Designing a minibinder against a Lokiarchaeota leucine-rich repeat protein

The target is a leucine-rich repeat domain-containing protein from Candidatus Lokiarchaeota archaeon.

Target sequence: MSDIKFVEYKGVKYKILSDPDHMDFLNLSGLDIEDITDVKNLEKVKNLKSLILKDNRITKIAGLGNLMDLEYLILNGNNIRKIEGLDKLKS

Starting binder sequence: DLISRVVDDMERLAREGKIGVPNTVDYPLKDGYTLRLILMPLKEGLFQLTIELIEPSGKIKLPITADTTEPAEVAKQFAEQLRKHDYVIPND

Modelled complex:
């Protein structure tokens, strides 16, 4: 049994969606996000396969430590300059 | 070493690459893994960098696609994470 899952940014809820070709994906494009850690509940999502953060203001990849099953991370339209918190690469 | 080669290659591709044309470089790692970097200039001073850690099976572990004005620095930091986590050939 799966619960309906969402994340929250600036008081707006965004639903994790499933399609036949992927288990779960989340599209947070175009929200003027500067810091991935400001997205509430993101670290609590299990089995997320695709995270789309296109066209935001993100400069650092961080806060993704619990997303061990992530298969795609899309950050086009940002300006990434720093990578942190990839401690999960070995596992 | 790996990190020096990564920086030199990304600086060269940033200098010599053509807008809209992806350029791929593969780096062998420990135990049959491969680091694949794909750099595509988007406009003057802006690049799309795709980072793929390829398992010996050919499966891509955690692909990252990001735009950056500093592709050599971003690639360097990823390679440093790989070294930290024992992916890099010991004499590399």
């Amino acid at each position: 049994m799966s619960d309906i899952k969402f994340v929250e940014y600036k008081g707006v809820k965004y639903k994790i969606l499933s399609d036949p070709d992927h288990m779960d994906f989340l599209n947070l494009s175009g929200l003027d996000i500067e810091d991935i850690t400001d997205v509430k509940n993101l670290e609590k999502v299990k089995n997320l396969k695709s995270l789309i953060l296109k066209d935001n203001r993100i400069t650092k990849i961080a806060g993704l430590g619990n997303l061990m099953d992530l298969e795609y991370l899309i950050l086009n339209g940002n300006n990434i300059r720093k990578i942190e918190g990839l401690d999960k690469l070995k596992s | 070493d790996l990190i020096s080669r990564v920086v030199d290659d990304m600086e060269r591709l940033a200098r010599e690459g053509k807008i809209g044309v992806p350029n791929t470089v593969d780096y062998p790692l420990k135990d049959g893994y491969t680091l694949r970097l794909i750099l595509m200039p988007l406009k003057e001073g802006l690049f799309q960098l795709t980072i793929e850690l390829i398992e010996p099976s050919g499966k891509i572990k955690l692909p990252i696609t990001a735009d950056t004005t500093e592709p050599a620095e971003v690639a360097k930091q990823f390679a440093e994470q790989l070294r930290k986590h024992d992916y890099v050939i010991p004499n590399d």

None of these binders has been made or assayed, so every structure and binding effect here is a prediction.

What happens with Q81M, where the binder's helix residue Gln81 rests against target Leu86? Predicted affinity barely moves, and the starting binder remains the working design. Methionine touches the same leucine, and contacts gained elsewhere may offset those lost by binder Phe78 and Tyr87.

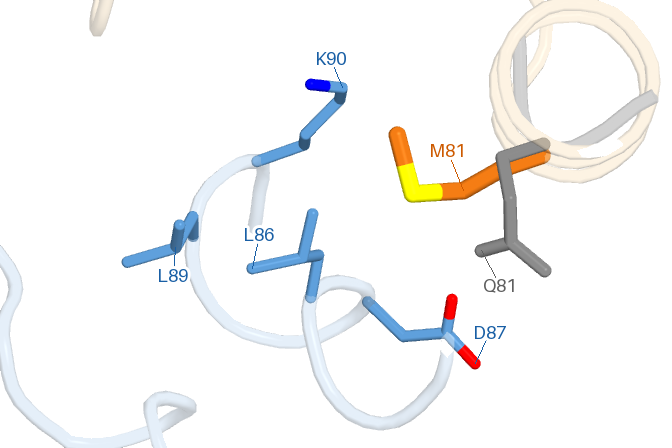
Q81M near target Leu86 and Leu89, with the old side chain gray, the new one orange and target residues blue. Each close-up shows one of several predicted models, with close polar atoms joined by dashes; the text counts only contacts that most of the models share.

How does D67Y/T68Y/Q77I fare? Binder strand residues Asp67 and Thr68 hydrogen-bond to the target backbone at Gly77 and Ile80, and helix residue Gln77 does so at Arg81 and Ile83. Predicted affinity falls sharply, and no reliable bound structure emerges. Replacing three polar side chains with bulky or nonpolar ones probably disrupts these bonds.

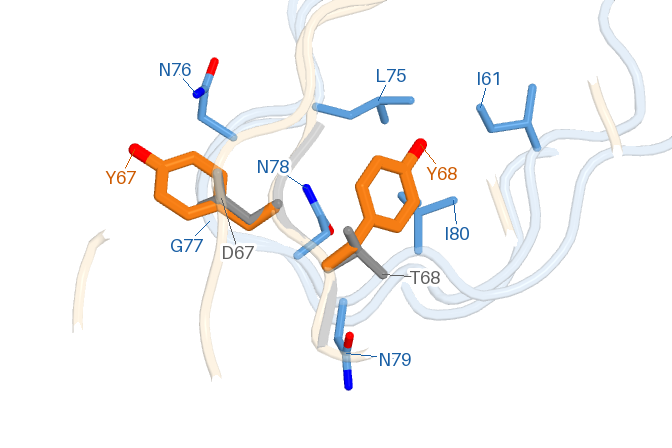
D67Y/T68Y overlaid on the earlier pose, near target Asn76, Gly77 and Ile80.

What about I64L, at a binder strand residue that only grazes target Ile61 and Leu73? Predicted affinity is essentially unchanged, and the substitution is not kept. Leucine sits more snugly against both, but the two similar side chains seem interchangeable here.

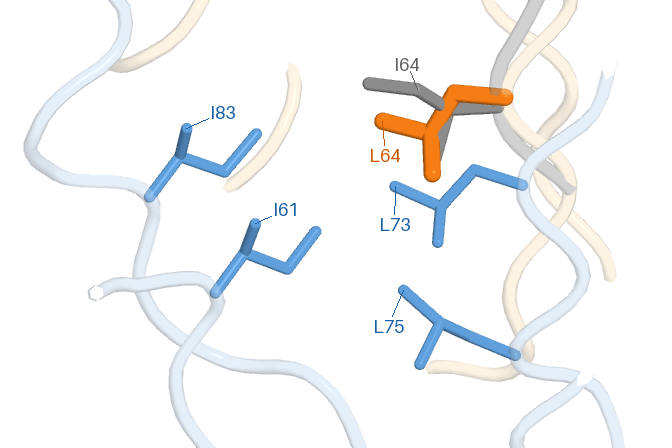
I64L beside target Ile61 and Leu73.

What does Q48R/D67I/T68D do? Binder Gln48 brushes target Asn76, while Asp67 and Thr68 bond to the target loop spanning Gly77 to Ile80. A steep fall in predicted affinity follows, with no dependable pose. Isoleucine cannot make side-chain hydrogen bonds, and aspartate may sit poorly beside backbone carbonyls, though no single cause is isolated.

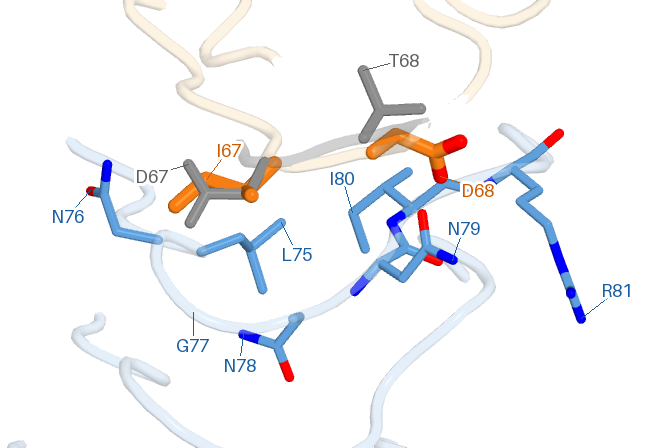
D67I/T68D superimposed on the earlier pose, by target Asn76, Gly77 and Ile80.

How does the binder respond to L53A/P63Q/I64K? Its Leu53 lightly touches target Leu89, Pro63 lies against target Tyr72 and pairs with the Leu73 backbone, and Ile64 grazes target Ile61 and Leu73. Predicted affinity falls heavily, leaving the placement uncertain. Lysine may put a charge among nonpolar residues, and alanine may hollow out the binder's core.

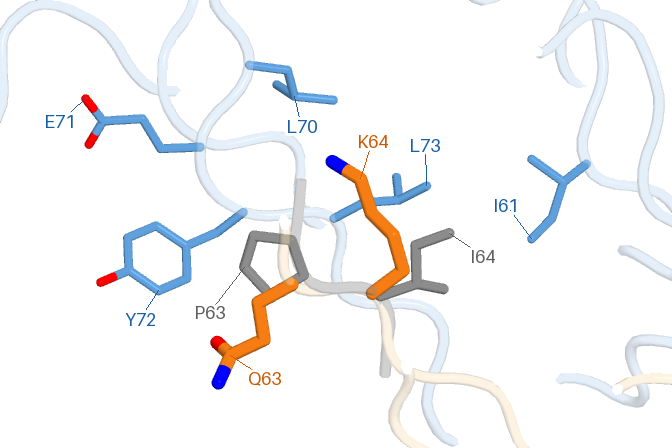
P63Q/I64K on the earlier pose, with target Ile61, Tyr72 and Leu73.

What comes of I51L/I64A/D67E? Binder Ile51 skims target Ile83, Ile64 skims target Ile61 and Leu73, and Asp67 holds the target loop at Asn76, Gly77 and Ile80. Predicted affinity falls a long way, and no convincing complex forms. Alanine removes nonpolar bulk, and glutamate may be too long for the loop.

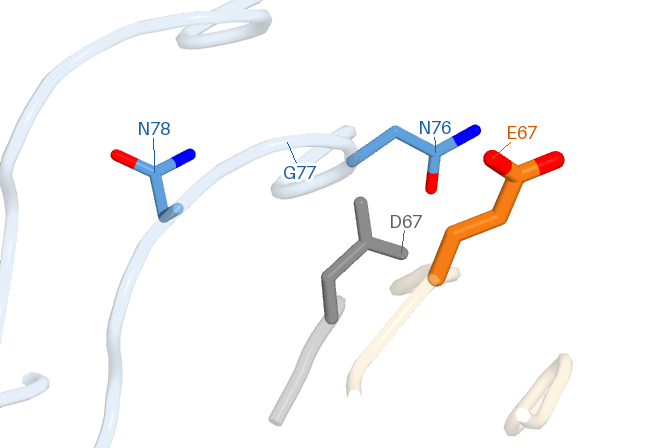
D67E beside target Asn76, Gly77 and Asn78.

What is the effect of Q48H/Q77K? Binder Gln48 hardly reaches target Asn76, whereas Gln77 bonds to the backbone of target Arg81 and Ile83 and leans on Lys82. The fall in predicted affinity is large, with no trustworthy pose. Lysine is the likelier cause, since it cannot accept hydrogen bonds as glutamine does and brings positive charge toward two basic residues.

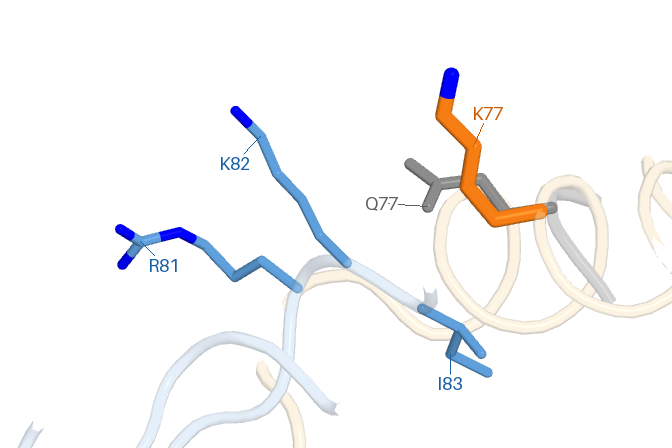
Q77K near target Arg81, Lys82 and Ile83.

What happens with F78M/H85Y, both in the binder's second helix? Phe78 contacts target Ile83 and Leu86, and His85 contacts target Asp87 and Lys90. Predicted affinity rises, making this variant the working design. Met78 keeps both partners, while Tyr85 lies against target Leu86, Leu89 and Lys90 and hydrogen-bonds to Asp87. Better coverage of this patch may help, but the two substitutions share the credit.

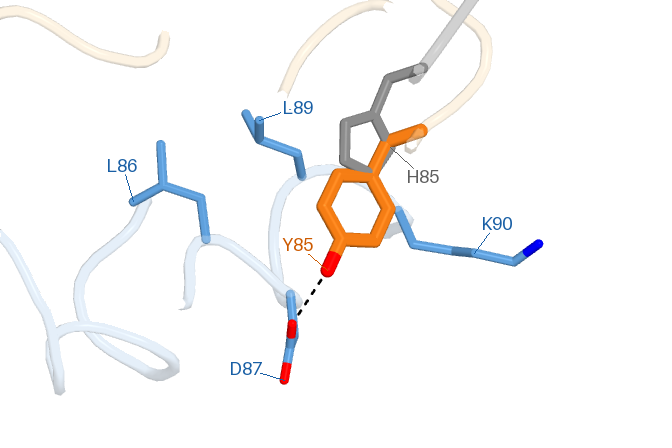
H85Y among target Leu86, Asp87, Leu89 and Lys90.

How does T65L/Q77W turn out? Binder Thr65 pairs its backbone with target Leu73 and Leu75, and Gln77 sits against the target's Arg81 to Ile83 stretch. Predicted affinity falls steeply, and the binder finds no clear placement. Tryptophan may crowd the loop, and leucine favors a strand less than threonine does.

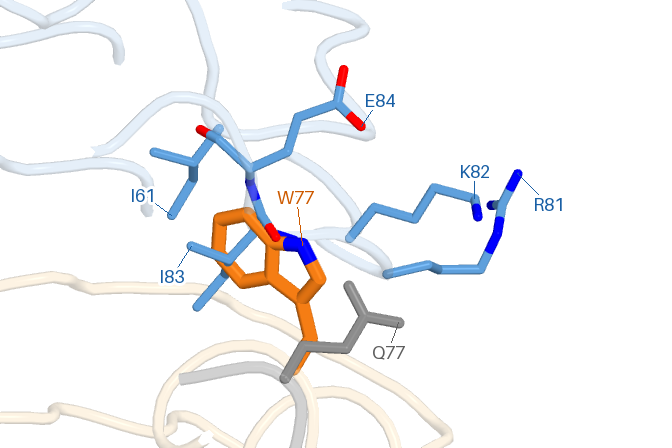
Q77W overlaid on the earlier pose, near target Arg81, Lys82 and Ile83.

What does L13K/P63R/A66L bring? Binder Leu13 has no lasting target contact, Pro63 now touches target Glu71 and pairs with Leu73, and Ala66 touches target Ile80. Predicted affinity rises greatly, and all three substitutions enter the working design. Arg63 adds a backbone hydrogen bond to target Glu71 and rests on Tyr72, Leu66 stays on Ile80, and Lys13 remains out of contact. Proline has no backbone NH, so replacing it plausibly extends the strand pairing. That is not isolated, however, and glutamine here did not rescue L53A/P63Q/I64K.

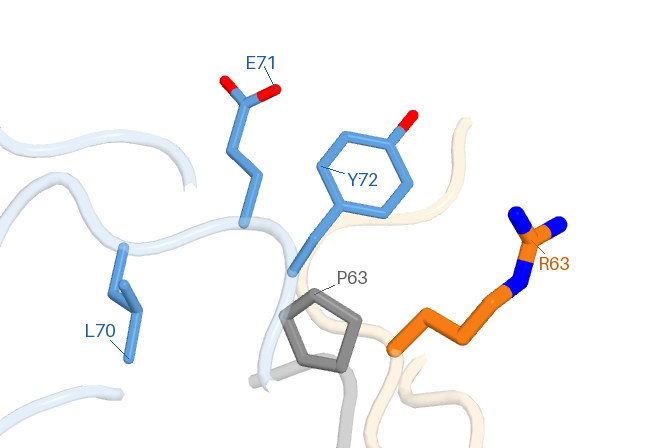
P63R beside target Leu70, Glu71 and Tyr72.

What about Q81L? Binder Gln81 now touches target Glu84 and Leu86 and bonds to the backbone from Gly85 to Asp87. Predicted affinity rises, so leucine joins the working design. It trades those bonds for contact with target Ile83, while binder Met78 and Leu82 reach target Leu89. A closer nonpolar fit may explain this, since methionine, in the earlier background, stayed on Leu86 and brought no gain.

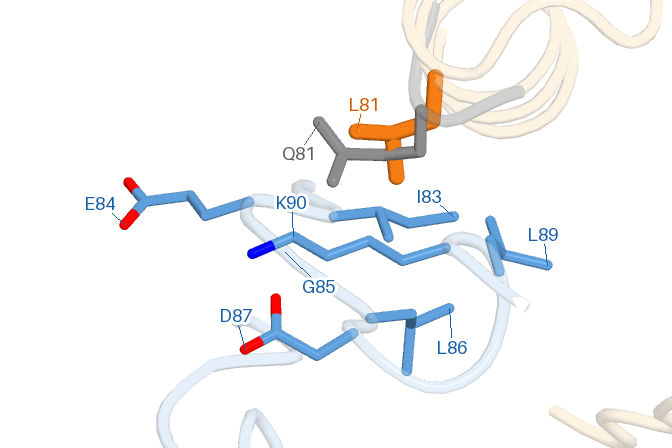
Q81L near target Ile83, Leu86 and Leu89.

How does I64Y/Q77V fare? Binder Ile64 contacts target Leu73, and Gln77 touches target Lys82 and bonds to the Ile83 backbone. There is a large fall in predicted affinity. Tyr64 gains bonds to the backbone of target Leu67 and Leu70, but Val77 only rests against Ile83, and the salt bridge from binder Lys59 to target Glu71 disappears. The lost polar links, or crowding by tyrosine, probably outweigh the gains.

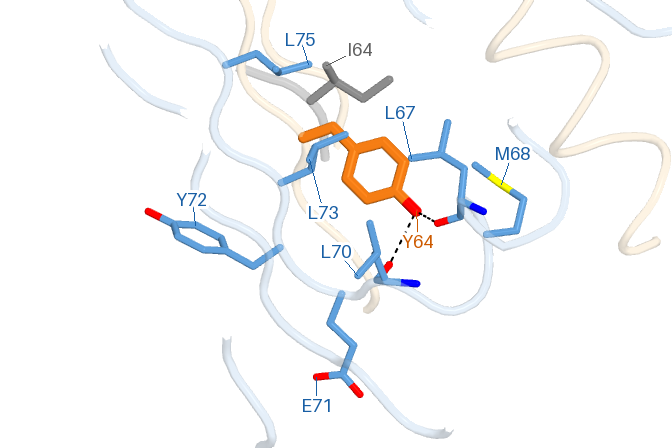
I64Y among target Leu67, Leu70 and Leu73.

What follows from Y85H, which restores the binder's original residue where tyrosine now touches target Leu89 and Lys90? Predicted affinity holds steady, and the working design keeps tyrosine. Histidine makes the same contacts, suggesting that either ring serves in this background.

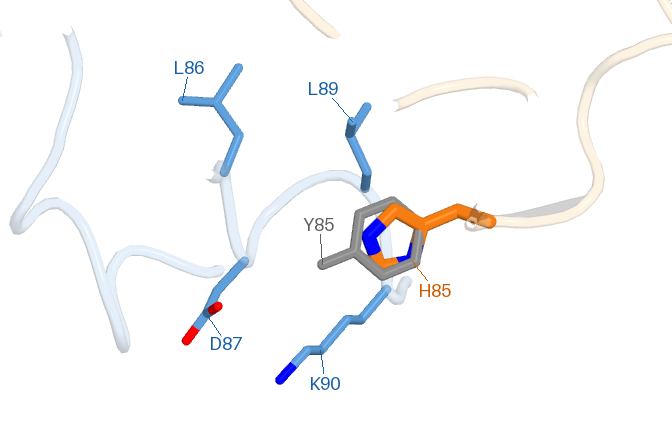
Y85H next to target Leu89 and Lys90.

What does L62R/L66R/L82R do? These binder leucines touch target Glu71, Ile80 and Leu89, respectively. Predicted affinity falls drastically, with no credible bound arrangement. Although one arginine could pair with glutamate, the other two probably force charge against nonpolar surfaces.

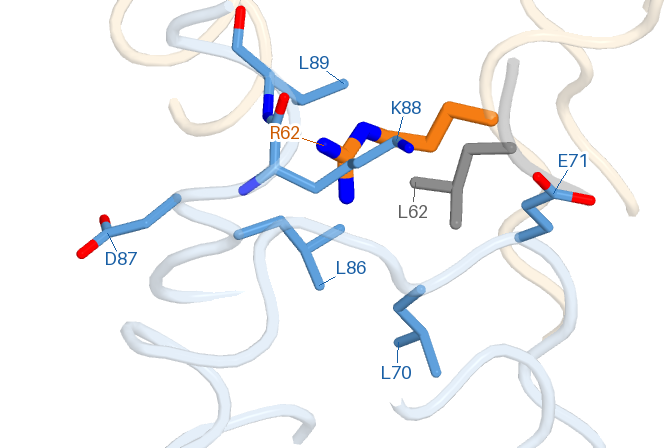
L62R superimposed on the earlier pose, near target Leu70, Glu71 and Leu89.

And R63K/T68Y? Binder Arg63 pairs with target Glu71 and Leu73 and rests on Tyr72, while Thr68 bonds to the target's Ile80 backbone. Predicted affinity falls, and neither substitution is kept. Lys63 preserves arginine's contacts, but Tyr68 scarcely reaches Ile80, and binder Lys59 loses its salt bridge. The missing threonine hydrogen bond is a plausible cause.

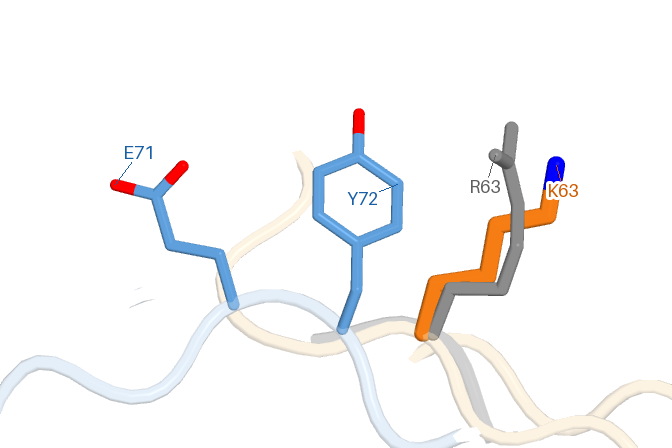
R63K beside target Glu71 and Tyr72.

What happens with I64T/L66I/D67E? Binder Ile64 touches target Leu73, Leu66 touches target Ile80, and Asp67 bonds to target Asn76, Gly77 and Ile80. Predicted affinity falls markedly. Most contacts survive, but Glu67 loses the bond to Asn76 and binder Thr69 loses one to target Asn79. The loop fit may suffer, though these changes hardly explain so large a drop.

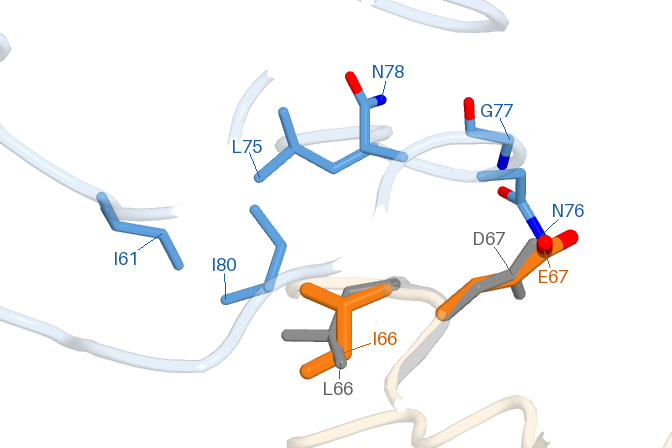
L66I/D67E near target Leu75, Asn76, Gly77 and Ile80.

How does V74L/L82M/Y85I turn out? On the binder's helix, Val74 touches target Arg81 and Ile83, Leu82 touches target Leu89, and Tyr85 touches target Leu89 and Lys90. Predicted affinity stays about level, and the working design stands. Leu74 also reaches target Ile80, Met82 loses contact, and Ile85 rests on target Asp87 and Lys90, so gains and losses may cancel.

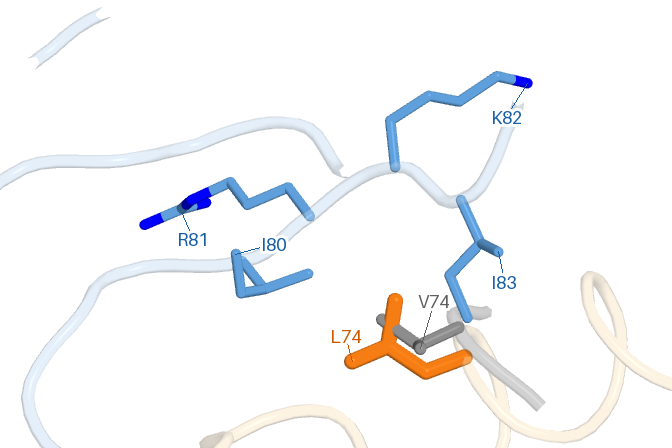
V74L beside target Ile80, Arg81 and Ile83.

What is the effect of K61E/L62I? Binder Lys61 touches target Lys88 and bonds to the Ser91 backbone, and Leu62 touches target Glu71. Predicted affinity shows little change, and the pair is not adopted. Glu61 stays against Lys88, and Ile62 adds target Leu70 and Leu86, suggesting that this end of the strand is tolerant.

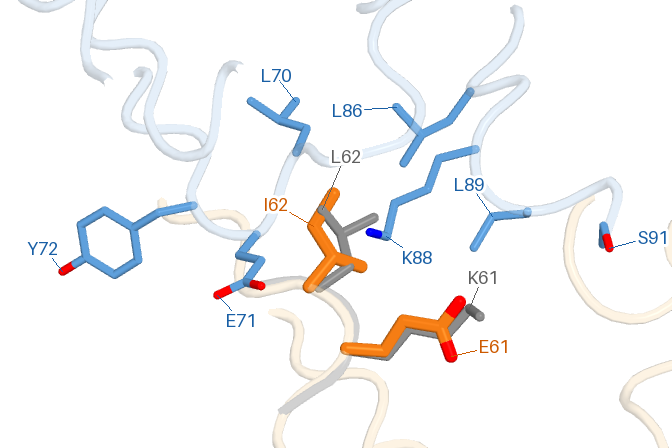
K61E/L62I near target Leu70, Glu71, Leu86 and Lys88.

The best design overall carries L13K/P63R/A66L/F78M/Q81L/H85Y, with a confidently modelled interface and predicted affinity far above the start.

Final binder sequence: DLISRVVDDMERKAREGKIGVPNTVDYPLKDGYTLRLILMPLKEGLFQLTIELIEPSGKIKLRITLDTTEPAEVAKQMAELLRKYDYVIPND

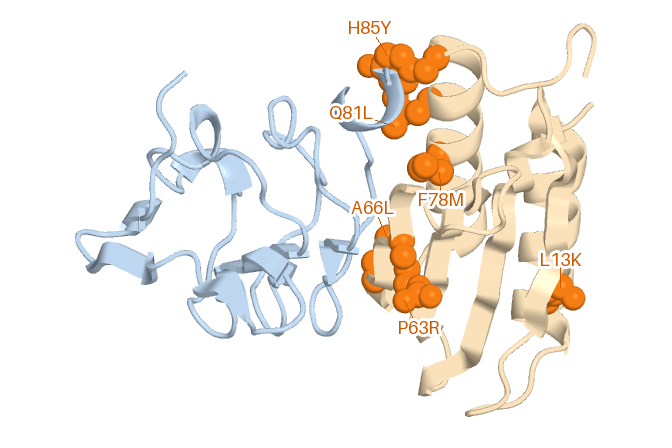
The whole final complex, with the target pale blue, the binder pale orange and side chains that differ from the start as orange spheres.

The predictions favor a binder strand whose positions 63, 65 and 67 pair with the target backbone at Glu71, Leu73, Leu75 and Ile80. Position 63 appears to suit a residue with a free backbone NH, such as arginine. Isoleucine or leucine suits 64, and leucine at 66 covers target Ile80. On the helix, methionine at 78 and leucines at 81 and 82 cover target Ile83 and Leu89, while 85 accepts tyrosine or histidine.

The predictions also favor keeping the binder's polar Asp67, Thr68 and Gln77 against the target loop from Asn76 to Ile83. Every variant that replaced one lost predicted affinity, though always alongside other substitutions. With the same caveat, avoid bulky aromatics at those three positions, charge at 64, 66 or 82, and small side chains at 64.